Engineer: The surface in question is a patch of loops and neighbouring strands on a YNCE-like beta-propeller domain-containing protein from Emticicia. A 92-residue minibinder covers it.

The target is: MNIQKLLYFFLFWAITSCSHKGIKFKGKINFPAAYVVNGGSNNISVIDLNTWEVRKTIPLNTKGNYPHHISLSPDRKKITIALPEFNFIQTHSQLHQMTDKKGGVIVMNARTGKIERNLPLPKANFNAVFSHDNSEIWSASVTHSGELYVFDAKTGAQKAVITLGADPTELVFSQDGTYVFVALEESSFILAVDTRSKQIKKYMKVDPFPTNVWSGKNGNIYVENKNLKTISIVDEDSLNTYEFIDLKFKPGQVAYNKSLNELWVCQAEDNKVAYFERNNNAWVLKSSIVTGQDAHAVIFSKDEKIAYIVNQKENTVSVIDVEKHQKVKDIPVGQSPNGIVLRE

The starting binder is: MASREEVFEKILDFIGEFGEERDNPDLARLRNDKELQKRLSDAVQEIYEAEEDSRRYYVSGVIAFLFNEKLIPRKDLSDLKEGLYEVLDEVF

Backbone model:
Amino acid sequence: MNIQKLLYFFLFWAITSCSHKGIKFKGKINFPAAYVVNGGSNNISVIDLNTWEVRKTIPLNTKGNYPHHISLSPDRKKITIALPEFNFIQTHSQLHQMTDKKGGVIVMNARTGKIERNLPLPKANFNAVFSHDNSEIWSASVTHSGELYVFDAKTGAQKAVITLGADPTELVFSQDGTYVFVALEESSFILAVDTRSKQIKKYMKVDPFPTNVWSGKNGNIYVENKNLKTISIVDEDSLNTYEFIDLKFKPGQVAYNKSLNELWVCQAEDNKVAYFERNNNAWVLKSSIVTGQDAHAVIFSKDEKIAYIVNQKENTVSVIDVEKHQKVKDIPVGQSPNGIVLRE
Amino acid sequence: MASREEVFEKILDFIGEFGEERDNPDLARLRNDKELQKRLSDAVQEIYEAEEDSRRYYVSGVIAFLFNEKLIPRKDLSDLKEGLYEVLDEVF
Repeated sequence: MNIQKLLYFFLFWAITSCSHKGIKFKGKINFPAAYVVNGGSNNISVIDLNTWEVRKTIPLNTKGNYPHHISLSPDRKKITIALPEFNFIQTHSQLHQMTDKKGGVIVMNARTGKIERNLPLPKANFNAVFSHDNSEIWSASVTHSGELYVFDAKTGAQKAVITLGADPTELVFSQDGTYVFVALEESSFILAVDTRSKQIKKYMKVDPFPTNVWSGKNGNIYVENKNLKTISIVDEDSLNTYEFIDLKFKPGQVAYNKSLNELWVCQAEDNKVAYFERNNNAWVLKSSIVTGQDAHAVIFSKDEKIAYIVNQKENTVSVIDVEKHQKVKDIPVGQSPNGIVLRE
Repeated sequence: MASREEVFEKILDFIGEFGEERDNPDLARLRNDKELQKRLSDAVQEIYEAEEDSRRYYVSGVIAFLFNEKLIPRKDLSDLKEGLYEVLDEVF
């Protein structure tokens, strides 16, 4: 960093460091940004991707809710956050004992940070995700019977309720938007829902008690199984489980790096992210990167040269140089961060 | 209501029978393997202590133990889960 950049950095740093209790930058978010949902402090940290520092903190004022899961619309204009009356640091089995817990969805303008809509839900929800065409918001309610709620994104009107028959977790859209994939934690399946007909298309057999689903954005769905320490791999087009990865650790979120042909898997209990290479038609553990306590979420930059790891129990986001497989920075955020999206 | 020991014995008996039906000697001998039984006991205790509407979730502990110890192949995991659910329905 040259002297002029250092002087600018010190001036910016001095302004932001004068208030450790949620520095707020009141202008529009006109810079490349990461949005980090902090379930324990009920706010969103906005990280400037040019500086790797928090520039804005957006309060959510959630009155007994625990903000969970953050998603960016495909057109990058809106952000959704789930607002369950339940802290998903706890297990789903504990929630099933609390029949009075409700949920909701916040829709936020990504450029202004302004909350535009609040959609109440009768049961605690795990997520809220825009459809591929930005027309709908899908949310999974955590119950034994399991429901997907579908809202019109423009009006907020409920369009459908899809009964799953089992307890859902994360939901992800296929790359072309044809299907939503949902893990059914009490089962040996994930399911595909046809997004146009709103009908269950197929149950795909996976290792029992799947805990989440993750998109590789590569035509594959990666099915997390914490208890059995496995990942099942499902082809988005054929709707078939075709490969399994046996692990020696409880997997978390999975992300795929196309540039290196690497699969990155959060290794939360060991405070690191593992990365796998493709070798002889199998995924082989290459190494791991120490990040921070409870490495919970992972996302790559658009050019795939940077990774961001959310450390839920450390209240930080680690910045990783992908080519070097090295952590280069930890960014302080709010309390108990559980999700991250990038608007580049 | 069945005691913890009764639940443990029912689960062990089922796993042994499941092993015999599948020609799996590791599962079949579990009834007579006190070291494996001791290591399994924490997972069974979690099932016993669980409230009714969460009890099935804790079946995953038994299955994970058996799979991670290389005592059961992947192809049998789903059938073992369904069988354990049936045992719990009988005992509780």

Analyst: Every structure and binding effect here is computed, not measured. The binder's helix 4 lies across the target's F209, N227 and L228, while helix 5 runs from D207 and D246 past P208 to E186. The loop before helix 4 reaches the target's S93 and H144.

Engineer: The first step is R56→I + R74→Y. The binder's R56 grazes the target's F209. R74, in helix 5, packs against D207 and F244 and forms salt bridges with D207 and D246. Is affinity gained or lost?

Analyst: It is predicted to fall sharply, and no reliable pose emerges. Tyrosine cannot pair with two carboxylates as arginine does, a plausible cause, though R56 changes too.

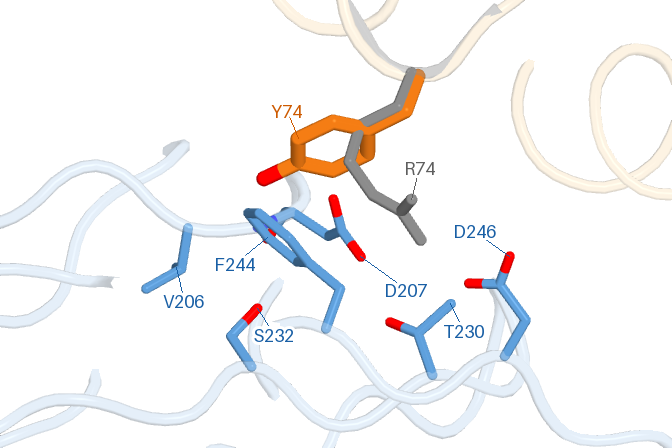
R74→Y is overlaid on the earlier pose near D207, F244 and D246, with the old side chain gray, the new one orange and target residues blue. Here and below, any dashes link polar atoms that lie close in one sampled model; the text goes by what most predictions agree on, which may be fewer bonds.

Engineer: Does S54→Q + S78→R hurt binding? The binder's loop residue S54 rests on the target's S93, and S78 in helix 5 hydrogen-bonds to S188.

Analyst: Yes, badly, in the prediction, and the binder finds no settled position. Both serines become much longer residues, so crowding at either site could be responsible.

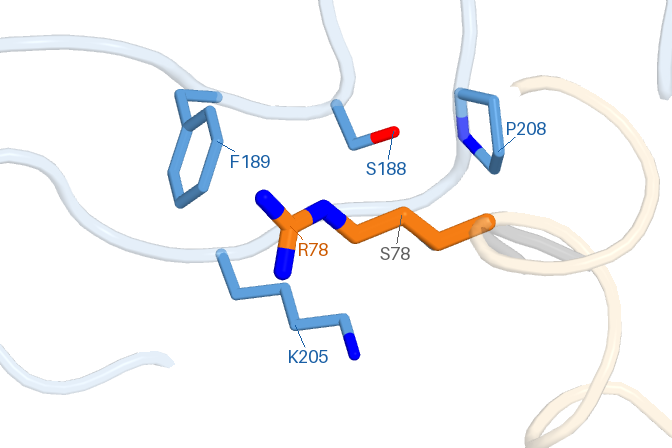
S78→R is overlaid on the earlier pose near the target's S188, K205 and P208.

Engineer: How would I63→M + R74→H change the interaction? I63, in helix 4, brushes the target's F209 and L228, and R74 holds the two aspartates.

Analyst: It would be expected to weaken it. The binder adopts another pose, where H74 hydrogen-bonds to the target's T163 backbone and packs against T163 and I200, while M63 skims G165 and Y203. Histidine is shorter and mostly neutral, so it may fail to hold the original site.

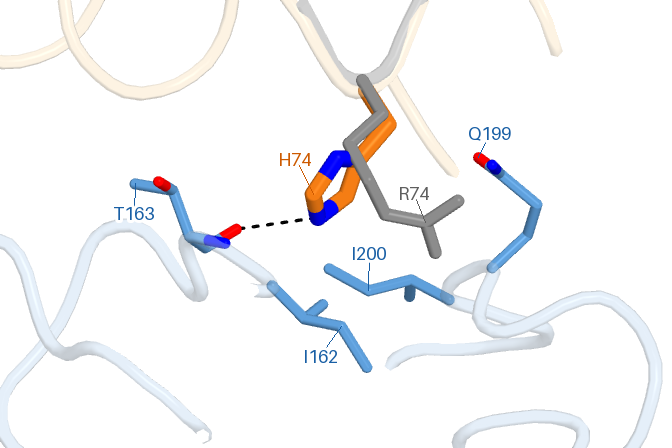
R74→H appears near the target's T163 and I200, with the old binder overlaid on the new pose.

Engineer: F67, in helix 4, packs against the target's L228 and T230. Give a verdict on F67→W: tighter, looser or the same?

Analyst: Tighter, by prediction, and this becomes the working design. W67 keeps both contacts and adds a hydrogen bond to the L228 backbone, although the binder's A64 loses touch with N227. The indole offers an NH donor that phenylalanine lacks, which probably explains the gain.

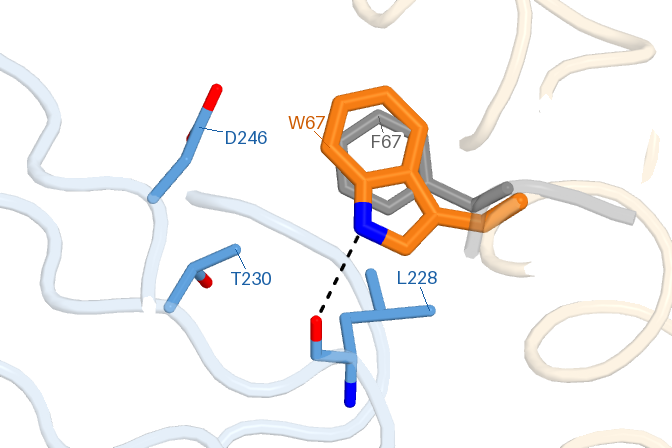
F67→W is shown beside the target's L228 and T230.

Engineer: Is D53→N + R74→Y likely to hurt? The binder's loop residue D53 lies against the target's H96 and H144, with a backbone hydrogen bond to H144. R74 retains its salt bridges.

Analyst: Yes, it likely hurts a great deal, leaving no dependable pose. Both variants with Y74 fare alike, which casts suspicion on the lost arginine without clearing N53.

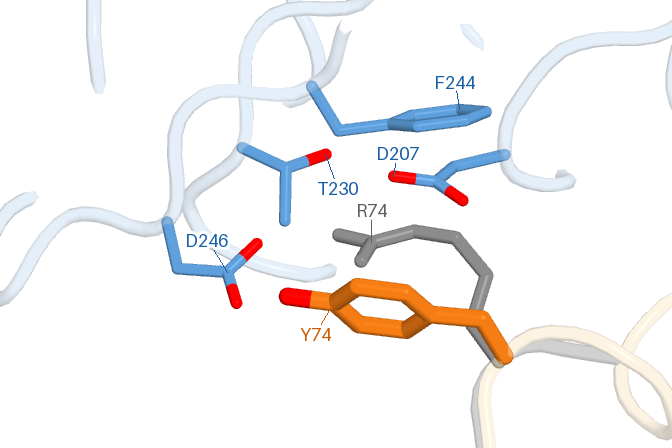
R74→Y is overlaid on the earlier pose among the target's D207, F244 and D246.

Engineer: K81, in helix 5, packs against the target's S187, P208 and F209. Does K81→M gain or lose affinity?

Analyst: Neither; predicted affinity is about conserved, so the working design keeps K81. M81 touches S187 and F209 but not P208, and the binder's Y58 loses its contacts with S93. Lysine seems to serve here through its hydrocarbon stem, which methionine can mimic.

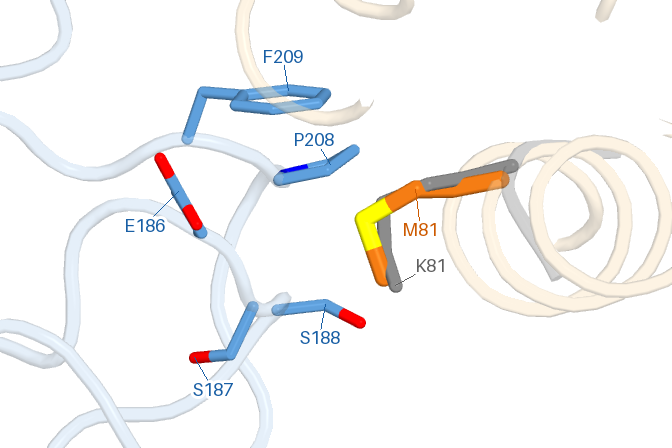
K81→M is shown with the target's S187, P208 and F209.

Engineer: Further along helix 5, Y85 packs against the target's F209 and hydrogen-bonds to the E186 backbone. Does Y85→R hurt?

Analyst: Yes, modelled binding is weaker. R85 only grazes E186, despite their opposite charges. The binder's R56 gains contact with E186, but D53 loses its hydrogen bond to H144 and Y58 lets go of S93. Losing the ring against F209 is a likely cost.

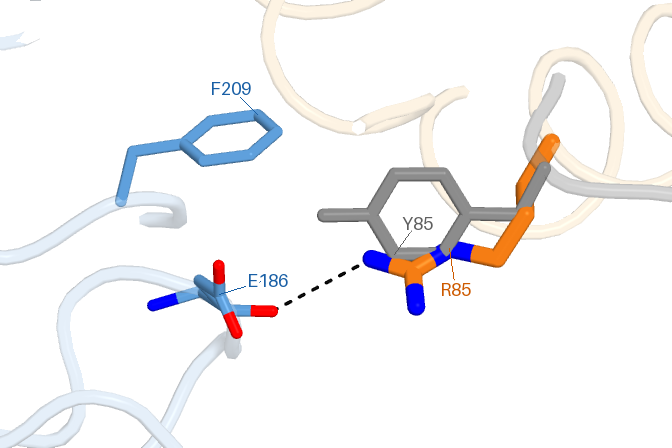
Y85→R is shown beside the target's E186 and F209.

Engineer: What would E51→N + S60→V do? The binder's loop residue E51 rests on the target's H96, and S60 in helix 4 sits against F209.

Analyst: Predicted binding hardly changes, and neither mutation is kept. The pose differs, however, with V60 against S187 and N51 without a lasting contact. The result therefore says little about valine in the original arrangement.

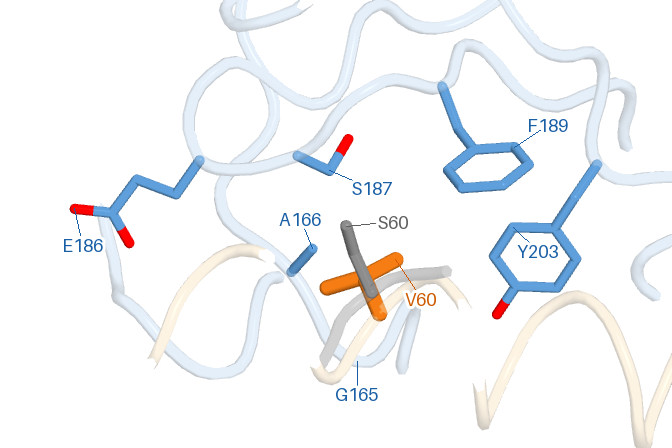
S60→V appears near the target's E186, S187 and F189, with the old binder overlaid on the new pose.

Engineer: Y57, in helix 4, lightly touches the target's H92, E185, E186 and F209, and S60 adjoins F209. Is Y57→I + S60→E tighter, looser or the same?

Analyst: Far looser, as computed, with no trustworthy pose. Glutamate may be hard to bury beside F209 and the nearby acidic residues, but the lost tyrosine ring could matter too.

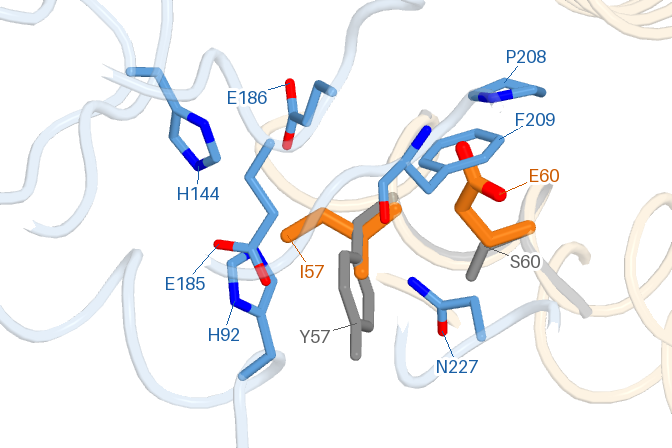
Y57→I + S60→E is overlaid on the earlier pose near the target's E185, E186, F209 and N227.

Engineer: Is E51→Y + R74→H likely to do harm? These replace the binder's contact with H96 at E51 and its partner for D207 and D246.

Analyst: Yes, severe harm is predicted, and the binder has no clear placement. Histidine again looks like a poor substitute for arginine, though the share due to Y51 is unknown.

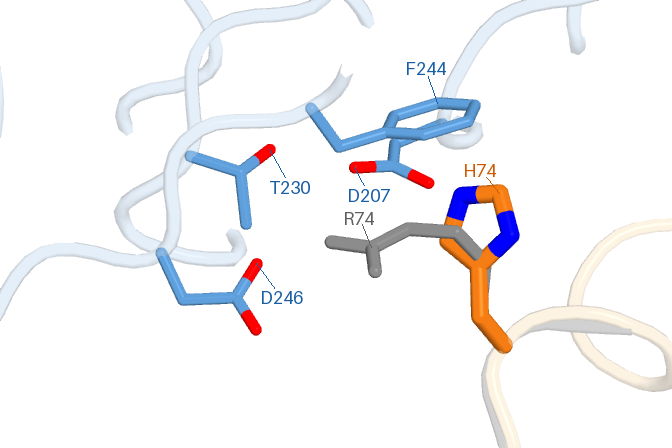
R74→H is overlaid on the earlier pose near the target's D207, F244 and D246.

Engineer: L77, in helix 5, packs against the target's P208. Does L77→M raise or lower affinity?

Analyst: It lowers predicted affinity drastically, and no convincing pose remains. The contacts don't explain so large an effect from so mild a swap. Leucine's branched shape may matter for fitting P208 or supporting the binder's own helices.

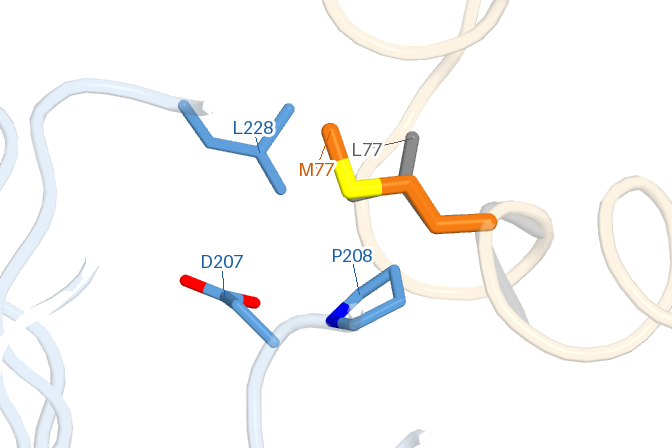
L77→M is overlaid on the earlier pose near the target's D207, P208 and L228.

Engineer: Does Y57→K + R74→M hurt? Y57 skirts the target's E185, E186 and F209, while R74 combines salt bridges with packing against F244.

Analyst: Yes, expected binding drops steeply, without a well-defined pose. Methionine offers length but no charge, and any attraction between K57 and the glutamates apparently fails to compensate. Either mutation could contribute.

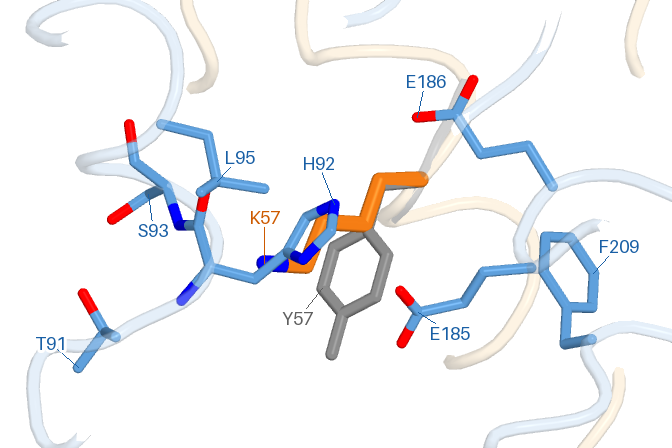
Y57→K is overlaid on the earlier pose near the target's H92, E185, E186 and F209.

Engineer: How would R74→D alone, at that site by D207 and D246, change the interaction?

Analyst: It would weaken it greatly in the model, which yields no credible pose. This isolates position 74. Aspartate removes the salt bridges and probably repels both target carboxylates. Together with the tyrosine, histidine and methionine variants, it suggests a need for a long, positive side chain.

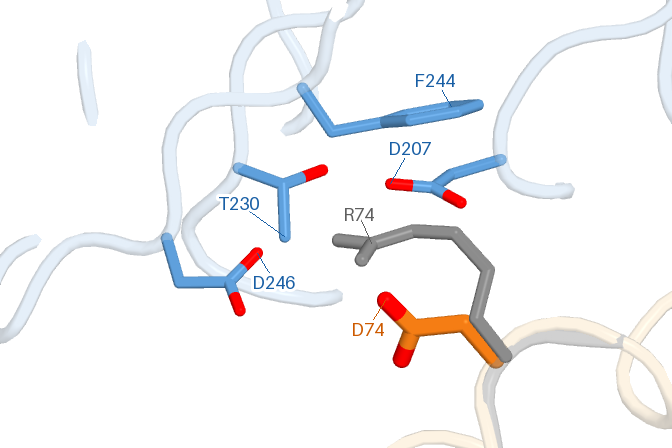
R74→D is overlaid on the earlier pose facing the target's D207, F244 and D246.

Engineer: What is the verdict on W67→V + S78→E? W67 lies on the target's L228 and T230 and bonds to the L228 backbone, while S78 bonds to S188.

Analyst: Much looser, by prediction, and the pose is uncertain. Valine lacks the indole's breadth and donor, and glutamate may be too long for the serine's place. Their effects cannot be separated.

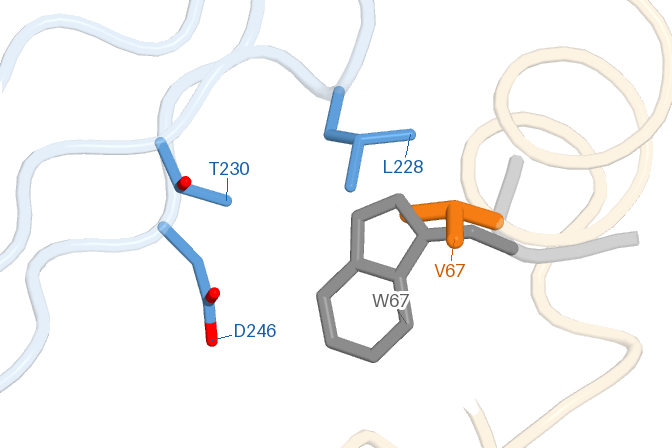
W67→V is shown with the target's L228 and T230.

Engineer: Is R56→Y + K75→M likely to hurt? R56, in helix 4, just reaches the target's F209, and K75 in helix 5 has no persistent target contact.

Analyst: Yes, it likely hurts heavily, and no firm pose appears. Direct contacts don't account for that. Both mutations remove positive charge near a target surface with several acidic residues, which is one possibility.

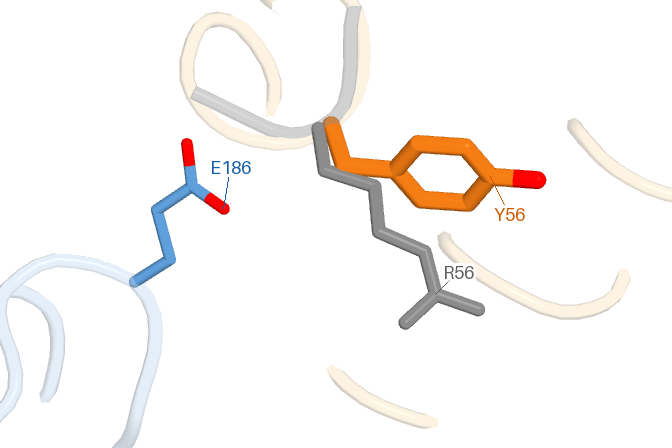
R56→Y is overlaid on the earlier pose near the target's E186.

Engineer: Y58, in helix 4, packs against and hydrogen-bonds to the target's S93. Y85 has its ring on F209 and a hydrogen bond to the E186 backbone. Does Y58→S + Y85→F gain or lose affinity?

Analyst: It gains predicted affinity, and both mutations enter the working design. S58 makes no regular contact, and F85 keeps only the packing on F209. Meanwhile, the binder's Y57 settles against F209 and A64 regains N227. Helix 4 may seat better, though neither mutation can take the credit alone. Set beside R85, this suggests the ring at 85 matters more than the hydroxyl.

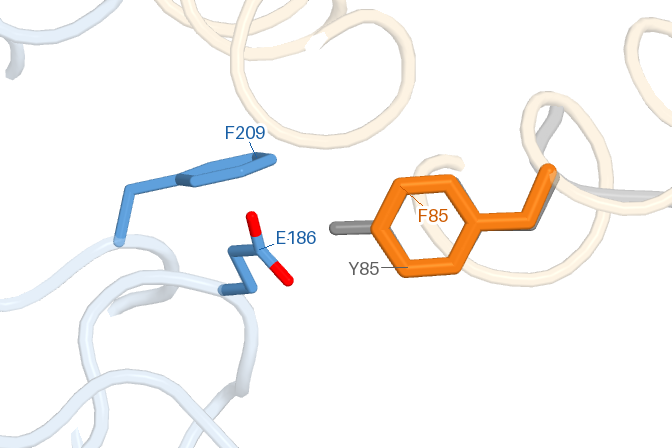
Y85→F is shown beside the target's E186 and F209.

Engineer: Does N68→E + K81→M hurt? N68, in helix 4, brushes the target's N227, L228 and K229, and K81 packs against S187, P208 and F209.

Analyst: No, it is predicted to help, and both are kept. E68 forms a salt bridge with K229, M81 packs against S187 and F209, and A64 loses N227 again. The salt bridge is an appealing explanation, since K81→M alone is about neutral, but that comparison involves an earlier design and N68→E never appears alone.

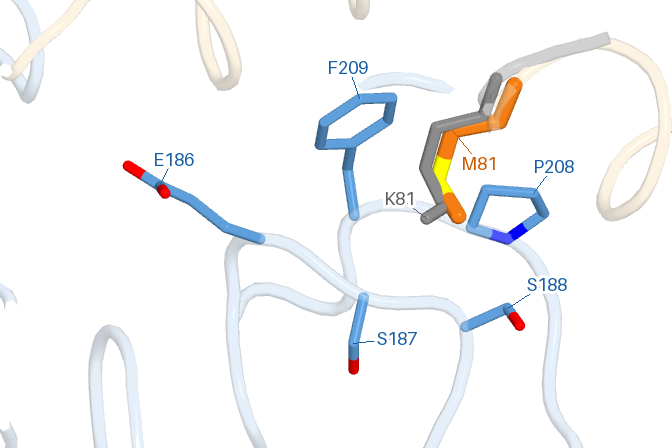
K81→M is shown among the target's S187, P208 and F209.

Engineer: Which design comes out best overall?

Analyst: This one, carrying Y58→S + F67→W + N68→E + K81→M + Y85→F. It has a confidently modelled interface and is predicted to bind far better than the start.

Its sequence is: MASREEVFEKILDFIGEFGEERDNPDLARLRNDKELQKRLSDAVQEIYEAEEDSRRYSVSGVIAFLWEEKLIPRKDLSDLMEGLFEVLDEVF

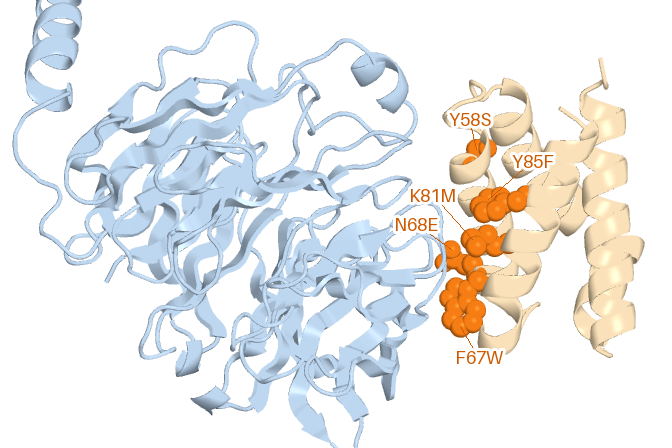
The final complex has the target in pale blue, the binder in pale orange and the side chains that differ from the start as orange spheres.

Engineer: So what does this target want from a binder?

Analyst: The predictions favor arginine at binder position 74, against the target's D207, D246 and F244, and leucine at 77 against P208. They favor tryptophan at 67, covering L228 and T230 and donating a hydrogen bond, and probably glutamate at 68, facing K229. Around the target's F209, the preferred arrangement has the binder's Y57, V59 and small S60, a long aliphatic chain at 81 and an aromatic ring at 85.

They disfavor every tested replacement of R74, methionine at 77 and arginine at 85. On weaker evidence from paired mutations, they also argue against shrinking W67, replacing Y57, putting glutamate at 60, removing the positive charges at 56 and 75, or swapping S78, which bonds to the target's S188, for a long charged residue.